# Varying a nanobody against a Calditrichota response regulator

The target is a response regulator from Calditrichota, possibly just one domain of it. Its site is mostly helical, with a short strand and some loop residues alongside.

Target sequence: MRALIVEDNFTNRKILQRFLEDKFETDVAVDGLEAVAAFQEALNEGKPYNVIFLDIMMPNKDGMEVLRDIREYEEKRGIMGLDGVKIIMTSSLEGNHDILNAFKAGCEAYIVKPYNKQQIEARLAELGCDTVTV

Starting nanobody: DVQLVESGGGLVQPGGSLRLSCAASGDIFSILQMGWYRQAPGKQRELVATITNEGSTDYADSVKGRFTISRDNAKNTVYLQMNSLRPEDTAVYYCNAIILRRSGIIARYWGQGTLVTVSS

Modelled complex:
């Protein structure tokens, strides 16, 4: 399974990598421009990511812009609805408006920081991103 | 765990009416939004209507004035009243909800779907 971690904070990136290292080959992006490029390259090479962890607050291109760009890119390639990459938003934002806007834009889950391993594993299991160690 | 169960689908003639229901159960702290999507054969799933826990609604243009979404928060149930039905409304209708679970995870959940057929 492949995961993309999109997080500009070094400590948060390392935490997520550690949580996922048993089950996923992980790549990192530190801003939205890197994230879009990594997503497109992986899809074009026929090795798409199974899940993207996407921080909202980032420099250059924020996570909401990345989410919209990924979904637009998928749409142009005929990838729709439940067939798209699983995107889990991570954010310090707790307001219902911010949360609902993320789901409207096409994420599958929203995790308010700080996150923990149990939350992440539970949601990955529900999405069919199996966390069983091989 | 969370389960969404739809009911109320069926066969109806053009110009007729149906009322869909969807009940959510399981590990629910609160439901931020409930709604309905539909998928016709060979087409992508599309939004029909949503309603927030505060009562704010949104409708697809193709159903405005004909469909009404409503919600019973005490029963964790959403309804879709479909009037003036047309053959192009034929689809599987999916209940959808954005749910805060007691663990603090917020996620989107889907029901299994209920078939609505509008045909003479």
């Amino acid at each position: 399974m492949r995961a993309l971690i999109v997080e500009d904070n070094f400590t948060n990136r390392k935490i997520l990598q550690r949580f996922l290292e048993d089950k996923f080959e992980t790549d990192v992006a530190v801003d939205g421009l890197e994230a879009v490029a990594a997503f497109q390259e992986a899809l074009n090479e026929g090795k798409p990511y199974n899940v993207i962890f996407l921080d909202i607050m980032m420099p250059n291109k924020d996570g909401m812009e990345v989410l919209r760009d990924i979904r637009e890119y998928e749409e142009k390639r005929g990838i729709m609805g439940l067939d798209g990459v699983k995107i889990i938003m991570t954010s310090s934002l707790e307001g219902n408006h911010d949360i609902l806007n993320a789901f409207k834009a096409g994420c599958e889950a929203y995790i308010v920081k700080p996150y923990n391993k149990q939350q992440i594993e539970a949601r990955l299991a529900e999405l069919g991103c199996d966390t069983v160690t091989v | 765990d969370v389960q969404l169960v739809e009911s109320g689908g069926g066969l109806v003639q053009p110009g007729g009416s149906l009322r869909l229901s969807c009940a959510a159960s399981g590990d629910i702290f609160s439901i931020l939004q409930m709604g309905w999507y539909r998928q016709a054969p060979g087409k992508q799933r599309e939004l029909v209507a949503t309603i927030t826990n505060e009562g704010s609604t949104d409708y697809a243009d193709s159903v405005k004035g004909r469909f009404t979404i409503s919600r019973d928060n005490a029963k964790n149930t959403v309804y879709l009243q479909m009037n003036s039905l047309r053959p192009e409304d034929t689809a599987v209708y999916y209940c959808n909800a954005i749910i805060l679970r007691r663990s603090g995870i917020i996620a989107r959940y889907w029901g299994q779907g209920t078939l609505v057929t509008v045909s003479s």

All structures and binding effects here were predicted by computation, and none was measured. Numbering runs sequentially along each chain and follows no antibody scheme. Replacements always refer to the binder, and each trial was built on the running best.

## Trial 1: I98A/I106L

Variant I98A/I106L behaved as a severely compromised binder in the prediction. In CDR3, I98 had rested against target L100 and F103. Binder I106 had touched target I99, F103 and Y110, and shared a backbone hydrogen bond with Y110. The variant could not be placed reliably, perhaps because shrinking one hydrophobic side chain and reshaping another spoiled the fit around target F103.

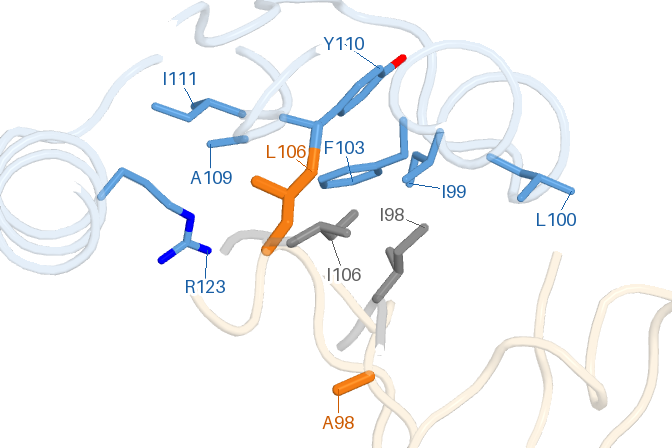
I98A/I106L near target I99, L100, F103 and Y110, with old side chains gray, new ones orange and target residues blue. Here and below, any dashes link polar atoms that lie close in one sampled model; a bond that most other predictions lack is treated as absent in the text.

## Trial 2: D58Y/R108F

Introducing D58Y/R108F gave a steep decline in predicted binding. D58 in CDR2 had only grazed target K104, while R108 in CDR3 had lain against target F103 and hydrogen-bonded to its backbone. No dependable complex emerged. Phenylalanine cannot donate that side-chain bond, but either replacement could have been responsible.

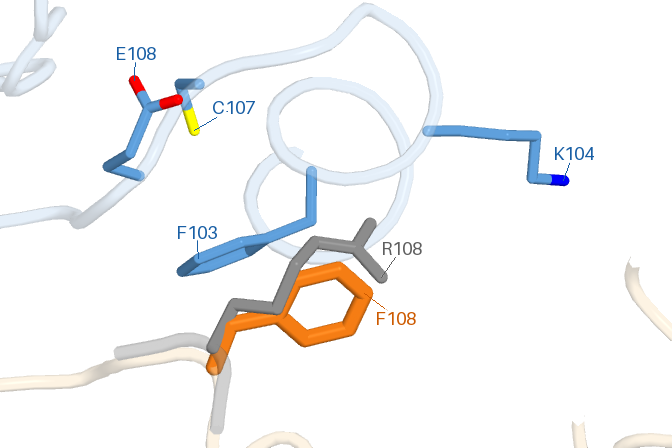
R108F with target F103, K104, C107 and E108.

## Trial 3: I98T/A107V

Computed against the running best, I98T/A107V was negative for binding. Binder T98 still met target L100 and F103, and V107 in CDR3 still met target R123. However, binder I105 lost target Q119, and binder Y109 lost its hydrogen bond to target E126. Added polarity at 98 or bulk at 107 may have shifted the loop.

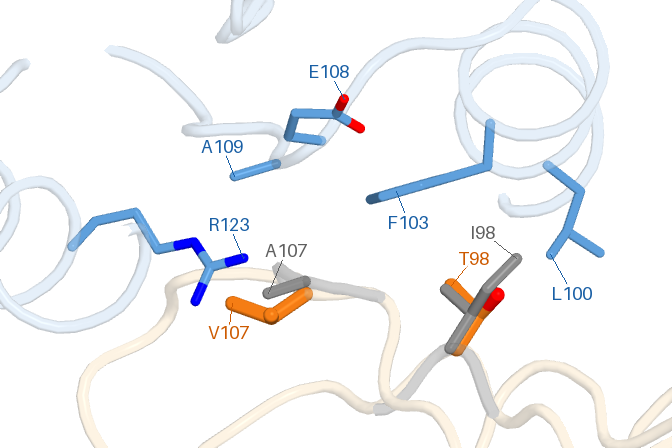
I98T/A107V with target L100, F103 and R123.

## Trial 4: Q33M

With Q33M adopted, the target was predicted to be held about equally tightly, and the running best stayed. Methionine at this CDR1 position touched target L100 as glutamine had, while neighboring binder L32 lost target N96 and I99. The glutamine amide was apparently dispensable.

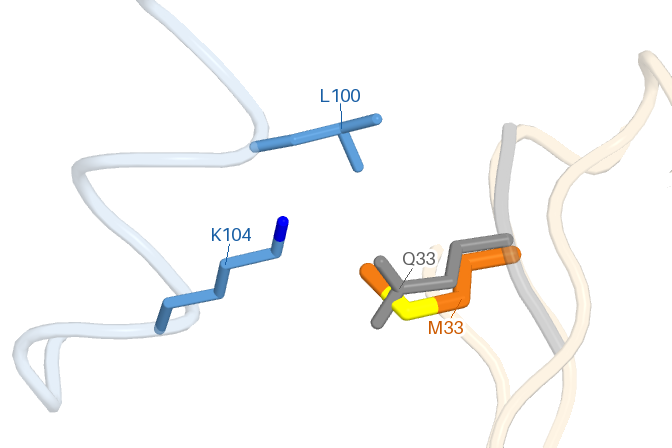
Q33M with target L100 and K104.

## Trial 5: I98L/I106L

Variant I98L/I106L was modelled as a badly compromised binder. Both isoleucines had flanked target F103, and with leucines the binding arrangement became uncertain. The two residues are equally large and similarly hydrophobic but branch at different carbons, so shape probably mattered at one or both positions.

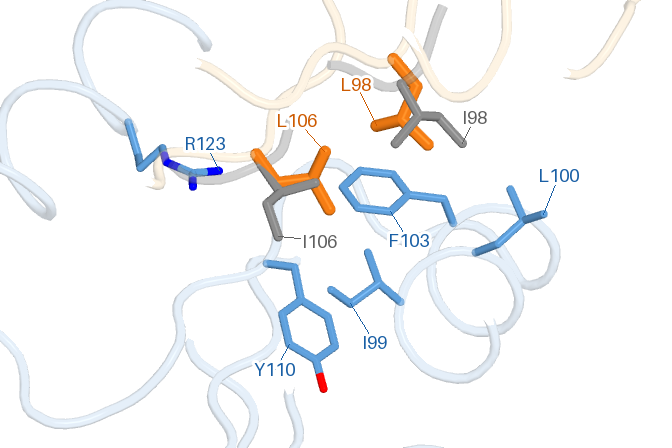
I98L/I106L with target I99, L100, F103 and Y110.

## Trial 6: R108W

Introducing R108W produced a large decline in predicted binding. Arginine had combined contact with target F103 and a hydrogen bond to its backbone, whereas tryptophan yielded no trustworthy placement. This single replacement suggested that a long, flexible, charged donor suited the spot better than a rigid ring, consistent with trial 2.

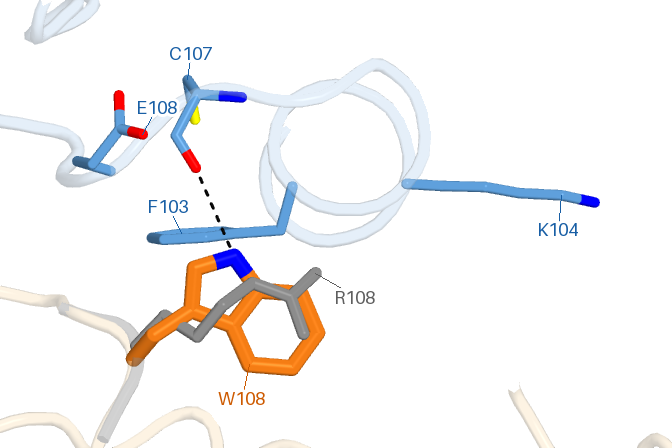
R108W with target F103, C107 and E108.

## Trial 7: L100R/S103N

The computed outcome for L100R/S103N was positive for binding, and it became the running best. In CDR3, binder L100 had lacked a consistent partner, and arginine only brushed target E94, N96 and I99. Binder S103 had skimmed target Q119, whereas N103 settled against it and hydrogen-bonded to it through its own backbone. That closer engagement offered a plausible explanation, although neither replacement was tested alone.

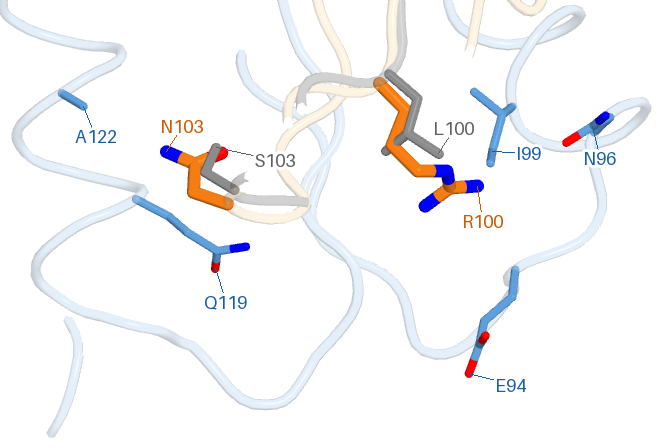
L100R/S103N with target E94, N96, I99 and Q119.

## Trial 8: R100K/R102G

With R100K/R102G, the modelled hold on the target was about equally tight, so neither was kept. Lysine gave up the faint contacts of binder R100, and binder position 102 had no persistent partner before or after. Neither CDR3 arginine seemed to be an anchor.

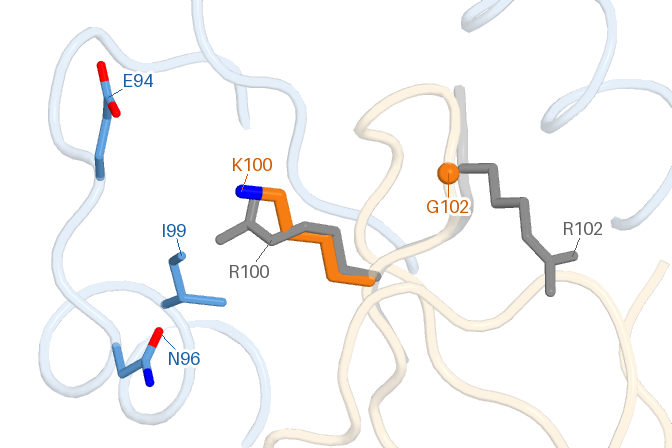
R100K/R102G with target E94, N96 and I99.

## Trial 9: I105V

Variant I105V behaved as an improved binder in the model and became the running best. Valine retained this CDR3 residue's contacts with target I111, Q119 and R123, while binder N103 stopped nestling against Q119. Removing one carbon was the only change, but the contacts did not explain the gain.

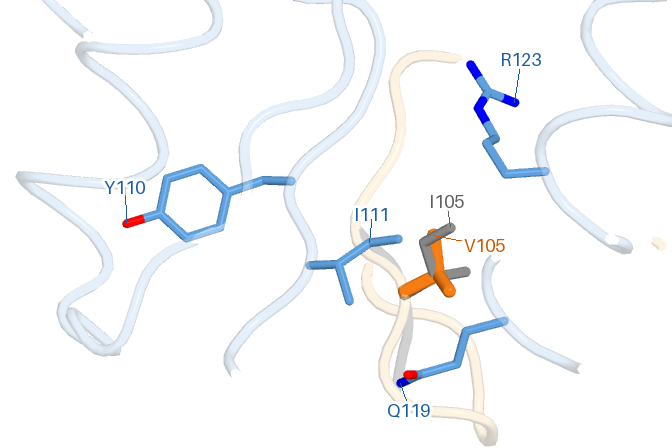
I105V with target I111, Q119 and R123.

## Trial 10: I98P/A107L

Introducing I98P/A107L brought a sharp decline in expected binding. Binder I98 had met target L100 and F103, and binder A107 had met target R123, but the variant had no convincing bound position. Proline restricts the backbone and removes its hydrogen-bond donor, while leucine needs much more room than alanine. Either could have disrupted CDR3.

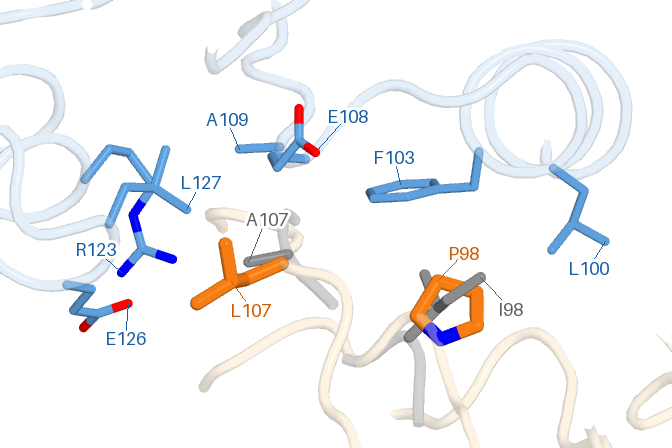
I98P/A107L with target L100, F103 and R123.

## Trial 11: N103T/A107G

Computed against the running best, N103T/A107G was strongly negative for binding. Binder T103 preserved the backbone hydrogen bond to target Q119. Binder G107 exchanged alanine's firm contact with target R123 for glancing ones with target F103, E108, A109 and R123. Losing the methyl group and loosening the backbone may have hurt, though threonine could have contributed.

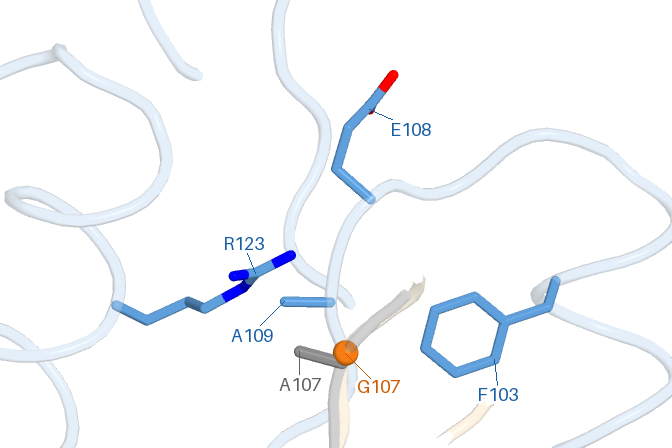
A107G with target F103, E108, A109 and R123.

## Trial 12: I98L/I106V

With I98L/I106V, the target was predicted to be held more weakly. Binder L98 kept target F103 but lost target L100. Binder V106 retained target I99 and F103 and the backbone bond to target Y110, but no longer lay snugly against that tyrosine. Binder V105 also lost target R123. The hydrophobic patch appeared less completely covered.

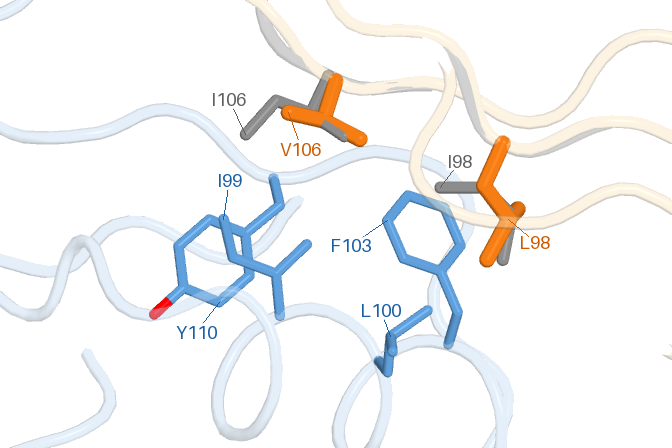
I98L/I106V with target I99, L100, F103 and Y110.

## Trial 13: I98V/V105L

Variant I98V/V105L was predicted to be an improved binder and became the running best. Valine, branched next to the backbone like isoleucine, kept target L100 and F103. Binder L105 kept target Q119 and R123 but left target I111.

Elsewhere, binder D58 formed a salt bridge with target K104. Binder R108 moved its hydrogen bond from the backbone of target F103 to that of target C107 and came against target E108. The pair may have reseated the binder to allow these contacts, so neither replacement could take sole credit.

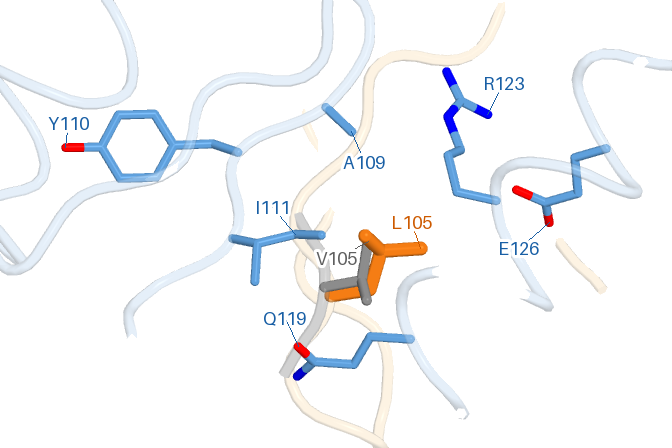
V105L with target I111, Q119 and R123.

## Trial 14: R101W

Introducing R101W led to a decline in predicted binding. In CDR3, tryptophan still touched target E126 but could not reproduce arginine's salt bridge. Binder L32 lost target I99. Gains elsewhere, including binder Q44 against target E75 and binder N103 against target Q119, did not compensate, suggesting that the charge pair mattered.

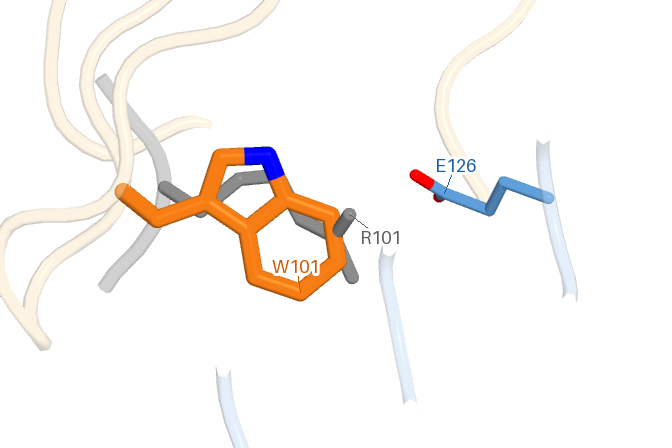
R101W with target E126.

## Trial 15: L105F/I106V

The computed outcome for L105F/I106V was heavily negative for binding. Where binder L105 had sat against target Q119 and R123, phenylalanine only skimmed target I111 and R123. Binder V106 again kept just its backbone bond at target Y110, while staying on target I99 and F103. Binder D58, A107 and R108 lost their links to target K104, R123 and C107, respectively. An oversized ring beside a shortened side chain may have unseated the loop.

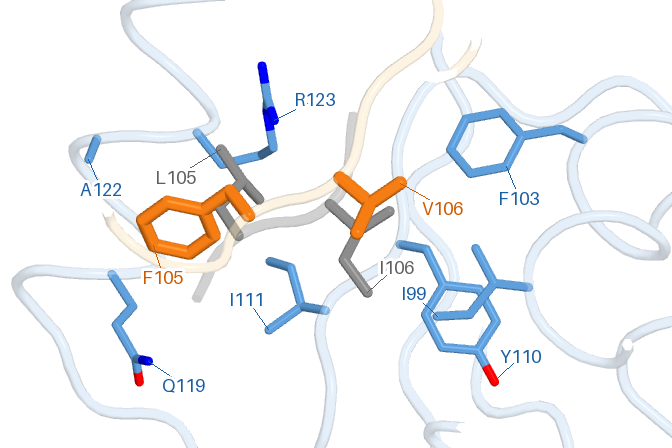
L105F/I106V with target Y110, I111, Q119 and R123.

## Trial 16: L32I/R101H

With L32I/R101H, the expected hold on the target was weaker. In CDR1, I32 retained target N96 but traded target I99 for L100. Binder H101, shorter than arginine and usually uncharged, lost the salt bridge to target E126 and found no stable partner. Binder R108 also slipped off target E108. The missing bridge echoed trial 14, although L32I may have shared the cost.

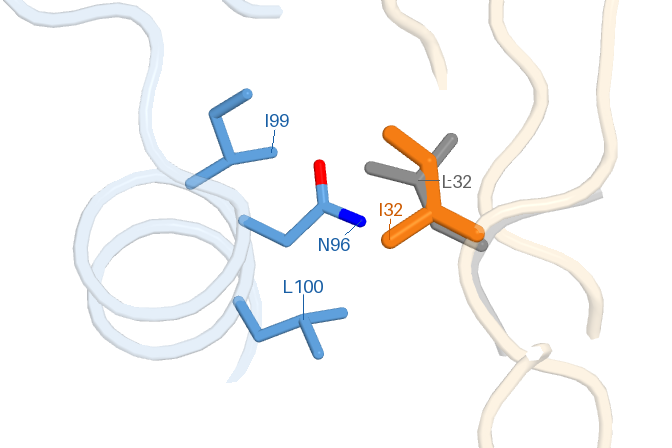
L32I with target N96, I99 and L100.

## Trial 17: N103H/L105M

Variant N103H/L105M behaved as a compromised binder in the prediction. Binder H103 kept the backbone bond to target Q119, and binder M105 added target I111 to the existing Q119 and R123 contacts. Those contacts did not account for the decline.

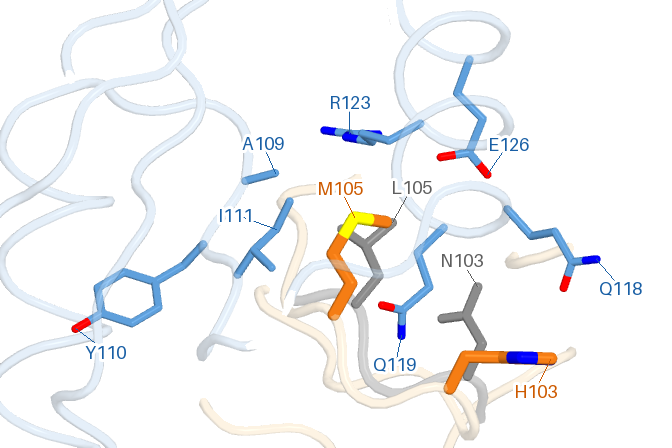
N103H/L105M with target I111, Q119 and R123.

## Trial 18: Q33W

Introducing Q33W caused a large decline in modelled binding. Tryptophan kept glutamine's contact with target L100 and extended to target K104, whose salt bridge with binder D58 disappeared. Binder R108 left target E108 and regained its bond to the target F103 backbone. Since slender methionine had been tolerated earlier, the ring's bulk was the likely problem.

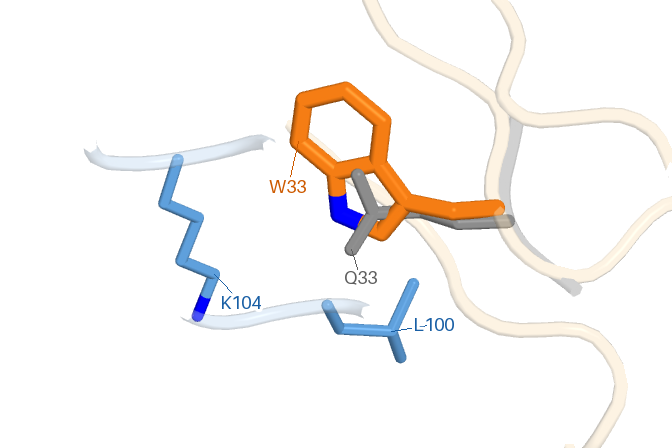
Q33W with target L100 and K104.

## The final design and what the target wants

The best design came from trial 13 and carried I98V/L100R/S103N/I105L relative to the start. Its predicted binding was far better, and its interface was modelled with confidence.

Final sequence: DVQLVESGGGLVQPGGSLRLSCAASGDIFSILQMGWYRQAPGKQRELVATITNEGSTDYADSVKGRFTISRDNAKNTVYLQMNSLRPEDTAVYYCNAVIRRRNGLIARYWGQGTLVTVSS

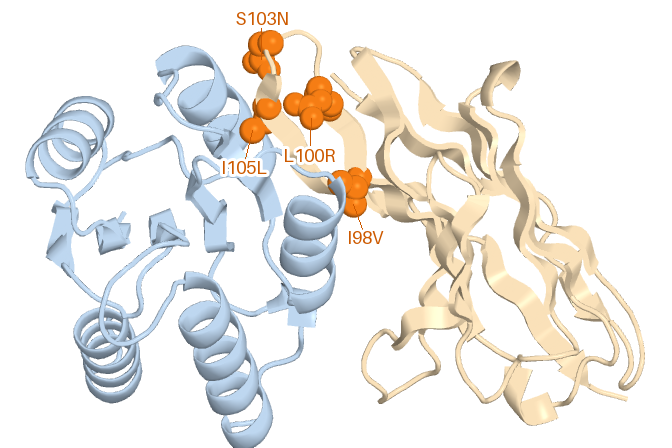
The final complex, with the target pale blue, the binder pale orange and side chains differing from the start as orange spheres.

The predictions favored a CDR3 that covered target I99, L100, F103 and Y110 with closely fitting aliphatic side chains: valine or isoleucine at binder 98, and isoleucine at 106, whose backbone bonded to Y110. Near target Q119 and R123, they favored leucine or valine at binder 105, alanine at 107 and asparagine at 103, though much of this evidence came from paired replacements.

Around that core, they favored complementary charges. In the final model, binder R101 paired with target E126, binder D58 with target K104, and binder R108 with target E108, with which it also shared a backbone bond. Binder Y109 hydrogen-bonded to target E126. Binder L32 and Q33 extended coverage of the hydrophobic patch, while framework residues Q44, R45 and W110 met target M80 or L82. Binder positions 100 and 102 appeared more permissive.

The clearest thing to avoid was tryptophan at binder 33, 101 or 108, each unfavorable alone. Pairs that altered I106 or A107 also consistently fared worse. Overall, the predictions favored small aliphatic adjustments that preserved the loop's fit and left its salt bridges intact.